# Mutating a minibinder against a TCTP domain-containing protein

The target is a TCTP domain-containing protein from Valvatida.

Target sequence: MLVFLDKNFADDHKELFTDVNKFTLIDDVIYEVDGKTVTEKFDSSAVNTGANASAEEAEEGAEDGSTRGPDFVLACRLKKLDNPFSKKEYLTYLKNYLKTLDFPEDQKKELQAKIQKYMLTNVFPDKKKFAEFEQYVAEELFVDLTTQPYPMICLLNYREDTDAPYMVVFKHGCLEQKL

Starting binder sequence: SEKEELIREVEELIKKIREALKKKGAENFPKTARDFERVVEQFEEALEKGLDIFIGIKVVLRALLSEVERN

None of these binders was made or assayed, so every structure and binding effect is a prediction.

## Phe43→Tyr/Ile53→Val

The binder's Phe43, in helix 2, has no stable contact with the target. Ile53, in the following loop, rests against the target's Leu145 and Thr146.

This mutant scores above the starting design and becomes the parent. Val53 lies against Thr146 and Gln148, and the binder's Val39 picks up Leu145, while Tyr43 makes no lasting contact. The smaller valine may let the loop settle differently, but the two mutations cannot be credited separately.

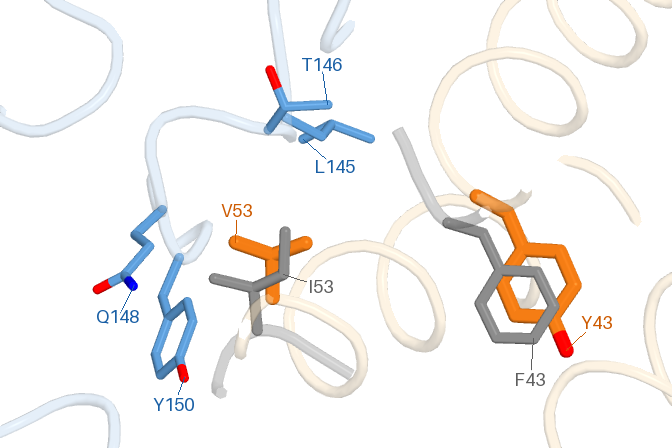
Ile53→Val and Phe43→Tyr with target Leu145, Thr146, Gln148 and Tyr150; old side chains are gray, new ones orange and target residues blue. These views use one predicted model apiece and draw its polar contacts as dashes; the description keeps to bonds found in a majority of the models.

## Asp35→Met/Val60→Asn

Asp35 in the binder's helix 2 touches the target's Phe142, and Val60 in helix 3 packs against Leu141 and Leu145.

Predicted affinity decreases sharply, and the parent stays. No reliable binding mode emerges. A likely cause is the polar asparagine amide facing leucines that cannot hydrogen-bond to its side chain, though Met35 may contribute.

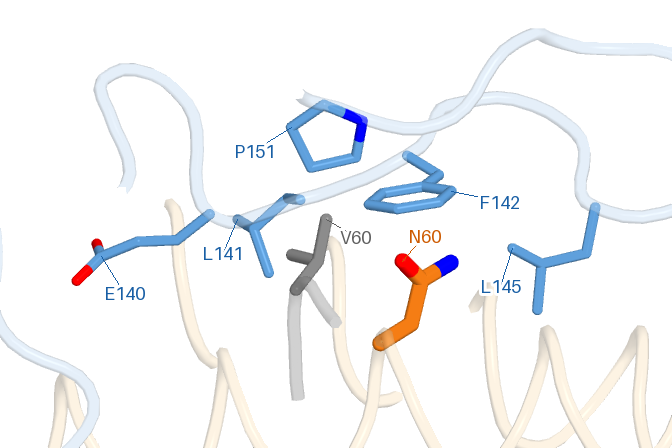
Val60→Asn with target Leu141, Phe142 and Leu145.

## Ile55→Tyr/Glu69→Ser

Both positions lie in the binder's helix 3. Ile55 contacts the target's Tyr93, Asn96 and Tyr150, while Glu69 hydrogen-bonds to Asn83.

The mutant scores far below the parent and is dropped. Tyr55 keeps those neighbors and adds Thr92, but Ser69 only grazes Asn83. The lost hydrogen bond or an awkward fit of the ring could outweigh the added packing.

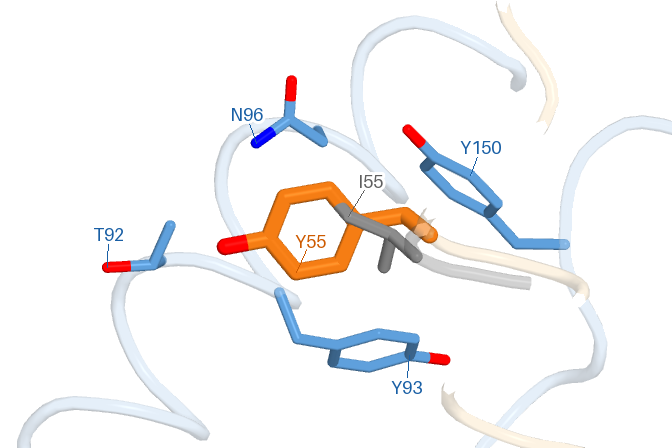
Ile55→Tyr with target Thr92, Tyr93, Asn96 and Tyr150.

## Glu5→Gly/Ser66→Asn

Glu5, in the binder's helix 1, brushes the target's Lys88. Ser66, in helix 3, sits against Asp82 and hydrogen-bonds to its backbone.

The pair is expected to reduce affinity greatly and is not kept. The modelled complex is too uncertain to show contacts. Glycine tends to destabilize helices, and asparagine may be too large for the serine's close approach.

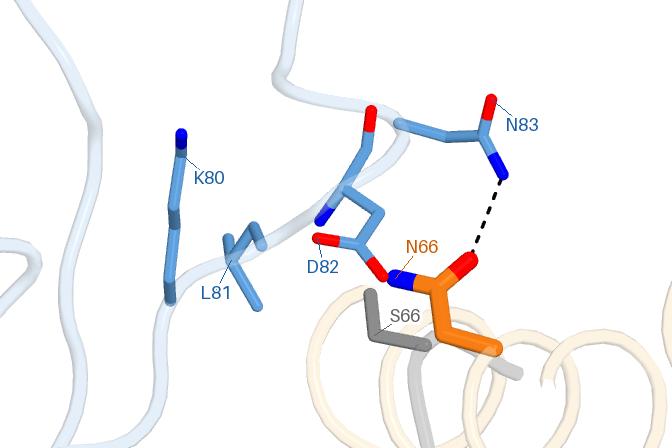
Ser66→Asn with target Lys80, Leu81, Asp82 and Asn83.

## Gln42→Ser/Val59→Ile

From helix 2, the binder's Gln42 hydrogen-bonds to the backbone of the target's Val143 and Leu145 and lies along Asp144 to Thr146. Val59, in helix 3, nestles among Phe85, Tyr93, Pro151 and Ile153.

This mutant is predicted to bind more weakly, so the parent remains. Ile59 keeps the valine's partners, but Ser42 holds only Leu145, and the binder's Glu45 now sits near the like-charged Asp144. Serine's short reach is a plausible cause.

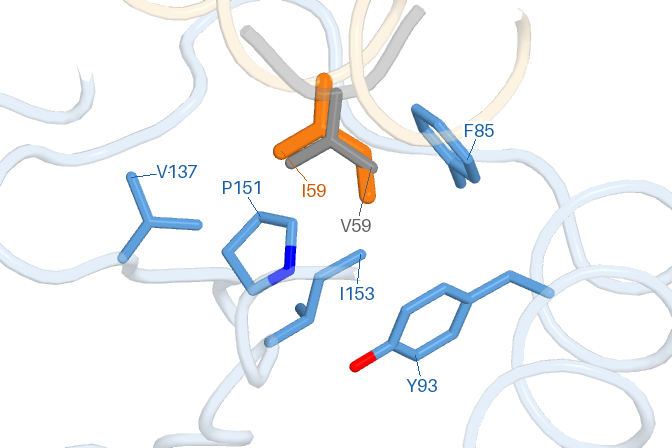
Val59→Ile with target Phe85, Tyr93, Pro151 and Ile153.

## Val59→Glu/Glu69→Ile

The binder's Val59 occupies the hydrophobic patch around the target's Phe85 and Tyr93, and Glu69 hydrogen-bonds to Asn83.

Predicted affinity decreases steeply and the mutant is discarded, with no dependable placement on the target. Burying a carboxylate in that patch is probably costly, and isoleucine cannot make the bond to Asn83.

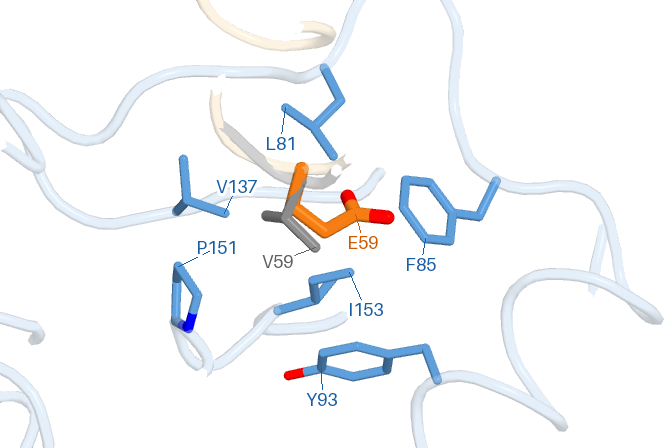
Val59→Glu laid onto the parent's pose, with target Phe85, Tyr93, Pro151 and Ile153.

## Val53→Thr/Glu69→Lys

Val53, in the binder's loop, packs against the target's Thr146 and Gln148. Glu69 is the helix 3 partner of the target's Asn83.

The result scores far below the parent, which is retained. Thr53 keeps the valine's contacts and adds Leu145, while Lys69 loses hold of Asn83. Threonine resembles valine in shape, but its hydroxyl may be costly to shield from water.

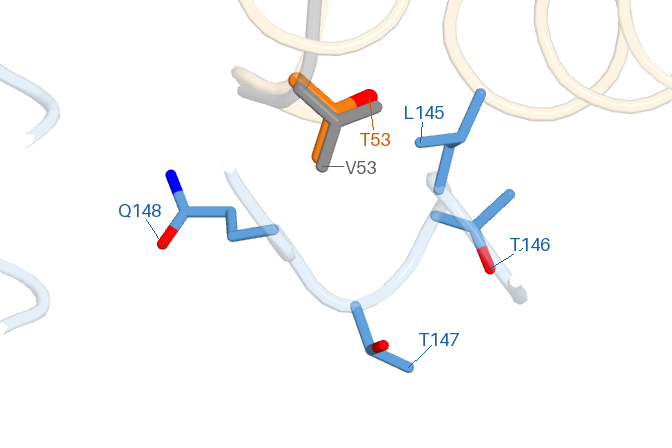
Val53→Thr with target Leu145, Thr146, Thr147 and Gln148.

## Glu45→His/Arg62→Asn

Glu45 in the binder's helix 2 touches the target's Thr146. Arg62 in helix 3 hydrogen-bonds to the backbone of Asn83 and Pro84, packs against Asn83 and Phe85, and forms a salt bridge with Glu89.

Binding is predicted to be much weaker, and neither mutation is kept. The binder finds no convincing position. Short, neutral asparagine probably cannot replace the arginine's network, although His45 could share the blame.

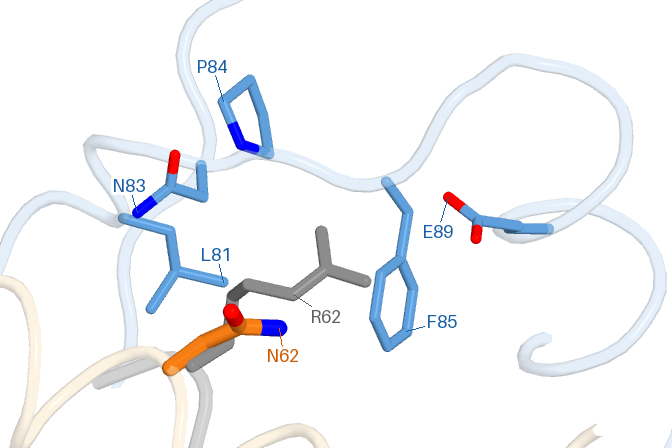
Arg62→Asn with target Asn83, Pro84, Phe85 and Glu89.

## Gly56→Ala/Arg70→Lys

In the binder's helix 3, Gly56 lightly touches the target's Pro149, Tyr150 and Pro151. Arg70 pairs with Asp82 and hydrogen-bonds to the backbone of Lys80.

Conservative as they look, these mutations are expected to reduce affinity greatly, and both are rejected. The complex cannot be modelled with confidence. Even a methyl group may crowd position 56, and lysine lacks arginine's broad hydrogen-bonding head.

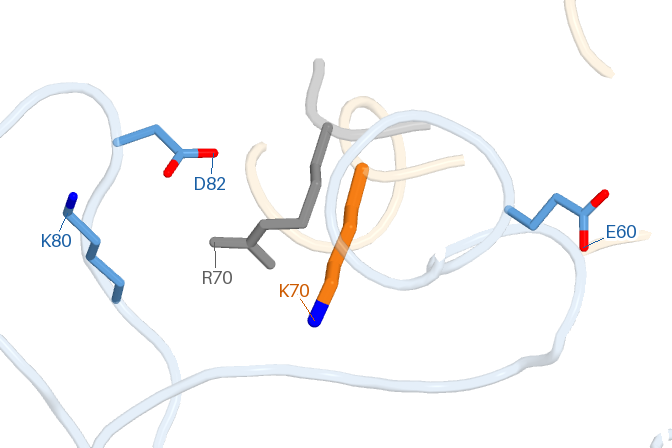
Arg70→Lys with target Glu60, Lys80 and Asp82.

## Gln42→Arg/Arg62→Lys

The binder's Gln42 lies along the target's Val143 to Thr146, while Arg62 engages Asn83, Pro84, Phe85 and Glu89.

The mutant scores below the parent and is set aside. Arg42 merely skims Leu145 and Thr146. Lys62 keeps Phe85 and the Asn83 backbone bond but loses Pro84 and Glu89, and the binder's Glu45, Leu51 and Val53 all release Thr146. Positive charge alone seems insufficient at position 62, though both sites loosen together.

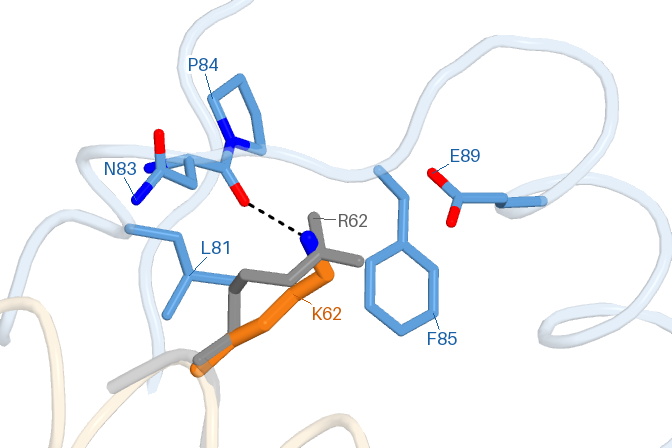
Arg62→Lys with target Asn83, Pro84, Phe85 and Glu89.

## Leu51→Gly/Leu65→Tyr

The binder's loop residue Leu51 leans on the target's Thr146, and Leu65 in helix 3 just reaches Asn83.

Predicted affinity decreases substantially, leaving the parent in place. Gly51 makes no stable contact, and Tyr65 packs against Asn83 while the binder's Arg62 stops doing so. Glycine may loosen the loop, and the ring may compete with the arginine.

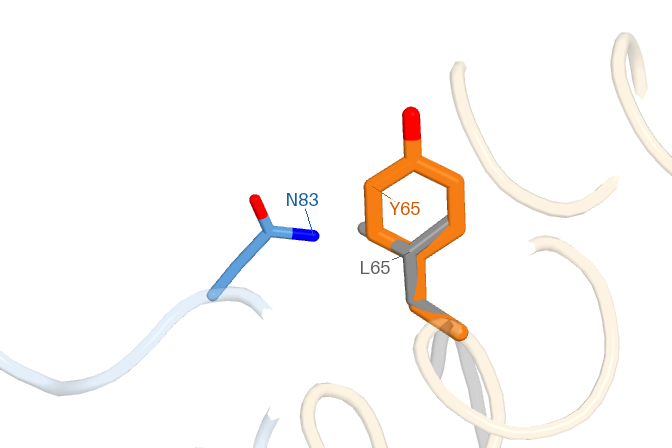
Leu65→Tyr with target Asn83.

## Glu9→Phe/Gly56→Phe

Glu9, in the binder's helix 1, sits near the target's like-charged Glu89. Gly56 skims the target's Pro149 to Pro151.

This mutant scores far below the parent and is abandoned, with no trustworthy bound structure. Any relief of charge repulsion is probably overwhelmed by forcing a ring into the space beside the glycine.

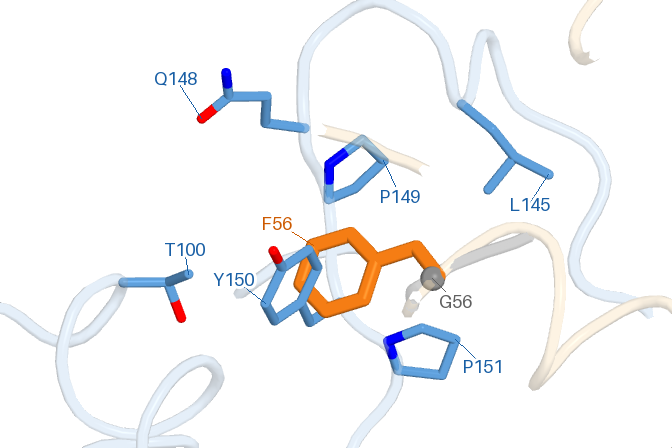
Gly56→Phe laid onto the parent's pose, with target Pro149, Tyr150 and Pro151.

## Pro30→Glu/Glu69→Lys

Pro30, in the binder's helix 2, has no lasting target contact, whereas Glu69 hydrogen-bonds to the target's Asn83.

The mutant is predicted to bind more weakly and is not adopted. Neither new side chain holds the target. Every mutant replacing Glu69 has scored lower, suggesting that its bond helps this parent, but each carries another mutation.

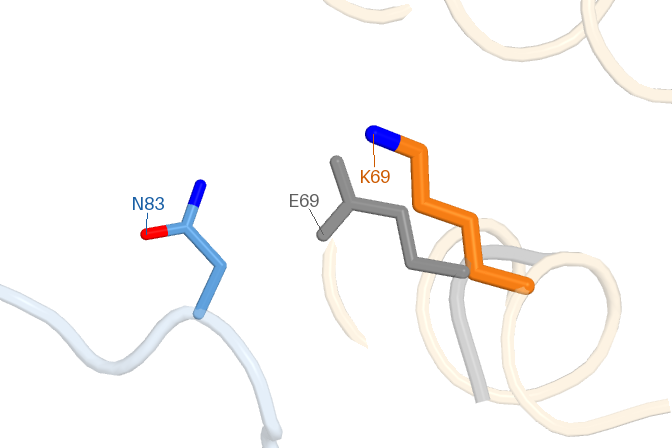
Glu69→Lys with target Asn83.

## Gly56→Asn/Leu65→Thr

These helix 3 residues of the binder make only glancing contacts, Gly56 with the target's Pro149 to Pro151 and Leu65 with Asn83.

A large decrease in predicted affinity rules the pair out, and the binding mode is unresolved. Alanine, phenylalanine and asparagine at position 56 all accompany this result, hinting that there is no room for a side chain. Threonine may also weaken the helix.

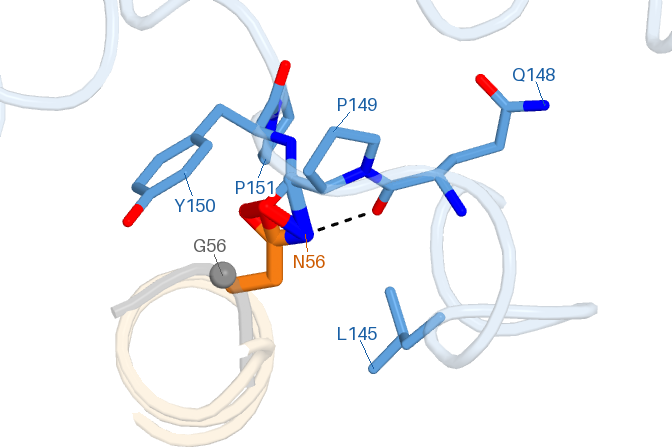
Gly56→Asn with target Pro149, Tyr150 and Pro151.

## Arg62→Glu/Leu65→Gln

The binder's Arg62 links the target's Asn83 to Phe85 loop with Glu89, and nearby Leu65 brushes Asn83.

The mutant is expected to bind far more weakly, so the parent stands. No credible complex is obtained. Glutamate would face the like-charged Glu89 and cannot donate hydrogen bonds to backbone carbonyls, making it the likelier cause.

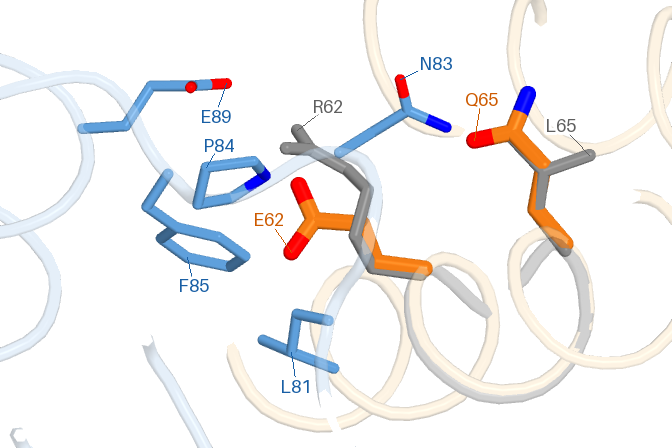
Arg62→Glu and Leu65→Gln laid onto the parent's pose, with target Asn83, Pro84, Phe85 and Glu89.

## Asn28→Met/Gln42→Phe

Asn28, in a binder loop, has no regular target partner. Gln42 hydrogen-bonds to the backbone of the target's Val143 and Leu145.

The pair scores far below the parent and is dropped. Its placement is uncertain, but a rigid ring without hydrogen-bonding groups probably suits this exposed backbone poorly.

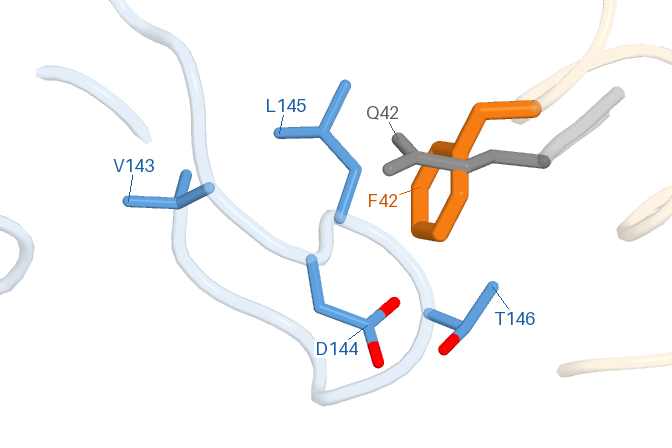
Gln42→Phe laid onto the parent's pose, with target Val143, Asp144, Leu145 and Thr146.

## Gln42→Arg/Ala63→Asn

The binder's Gln42 runs along the target's Val143 to Thr146. Ala63, in helix 3, makes faint contact with Leu81 and Val137.

Predicted affinity increases greatly, and this mutant becomes the parent. The binder shifts on the target. Arg42 forms a salt bridge with Asp144, hydrogen-bonds to Thr146 and the Val143 backbone, and packs against Thr146 and Thr147. Asn63 hydrogen-bonds to the backbone of Asp82 and Asn83 and rests on Asn83 and Phe142. The binder's Asp35 and Arg38 move from Phe142 to Val143, and its Lys31 loses a salt bridge with the target's Glu140.

Arg42 made little contact when paired with Lys62, so its value may depend on Asn63, on keeping Arg62, or on both.

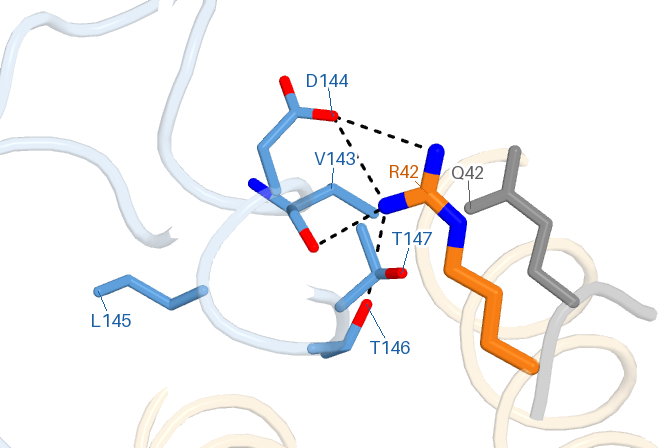
Gln42→Arg with target Val143, Asp144, Thr146 and Thr147.

## Asp35→Tyr/Lys58→Pro

In the new parent, Asp35 in helix 2 touches the target's Val143, and Lys58 in helix 3 forms a salt bridge with Glu89.

The mutations are expected to reduce affinity and are not kept. Tyr35 covers Phe142 and Val143, but Pro58 loses the salt bridge, and the binder's Arg42 and Val53 stop packing against Thr146. Proline may distort the helix enough to outweigh the new contacts.

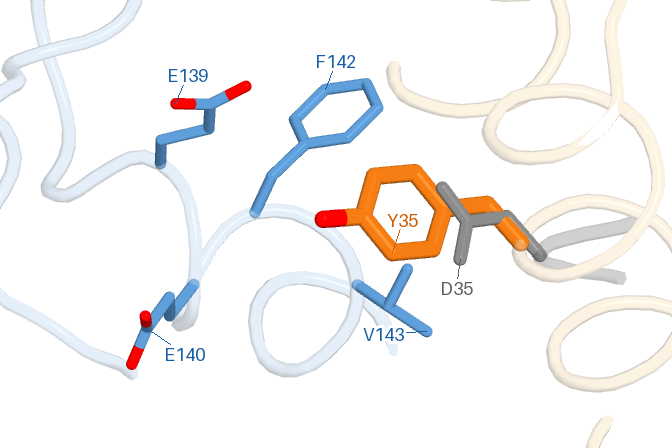
Asp35→Tyr with target Glu139, Glu140, Phe142 and Val143.

## The final design

The best design carries Gln42→Arg/Phe43→Tyr/Ile53→Val/Ala63→Asn. It scores far above the starting binder, and its interface is predicted with confidence.

Final sequence: SEKEELIREVEELIKKIREALKKKGAENFPKTARDFERVVERYEEALEKGLDVFIGIKVVLRNLLSEVERN

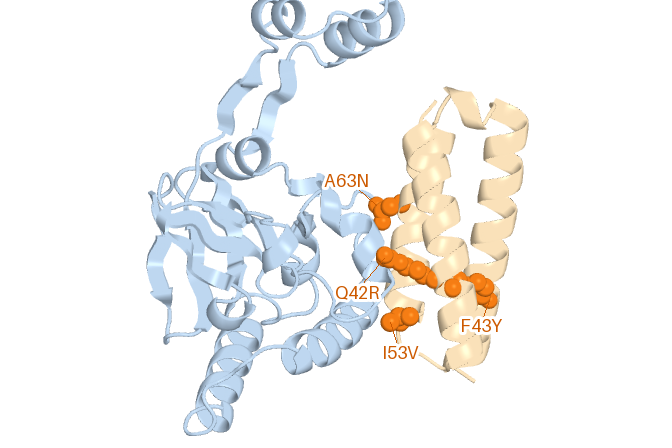
The final complex, with the target pale blue, the binder pale orange and the mutated side chains as orange spheres.

## What this target wants from a binder

Along the target's Val143 to Gln148, the predictions favor a long hydrogen-bonding side chain at binder position 42, with arginine doing best alongside Asn63 and Arg62. They also favor a compact nonpolar residue at 53, as in the Val53/Tyr43 pair.

Helix 3 carries most of the remaining interface. The modelled complex uses small aliphatic residues, with Val59 on the target's Phe85 and Val60 on Phe142, Leu145 and Thr146. Around them, Lys58 and Arg62 pair with the target's Glu89, Arg70 with Asp82, and Glu67 with Lys79. Arg62, Asn63 and Ser66 hydrogen-bond to the target's Asp82 to Pro84 loop.

The predictions disfavor any side chain tried at Gly56, polar residues at 59 or 60, replacement of Arg62, serine or phenylalanine at 42, and glycine or proline introduced within helices. These lessons are inferred from paired mutations, mostly made before the binder shifted, so they may not all carry over to the final pose.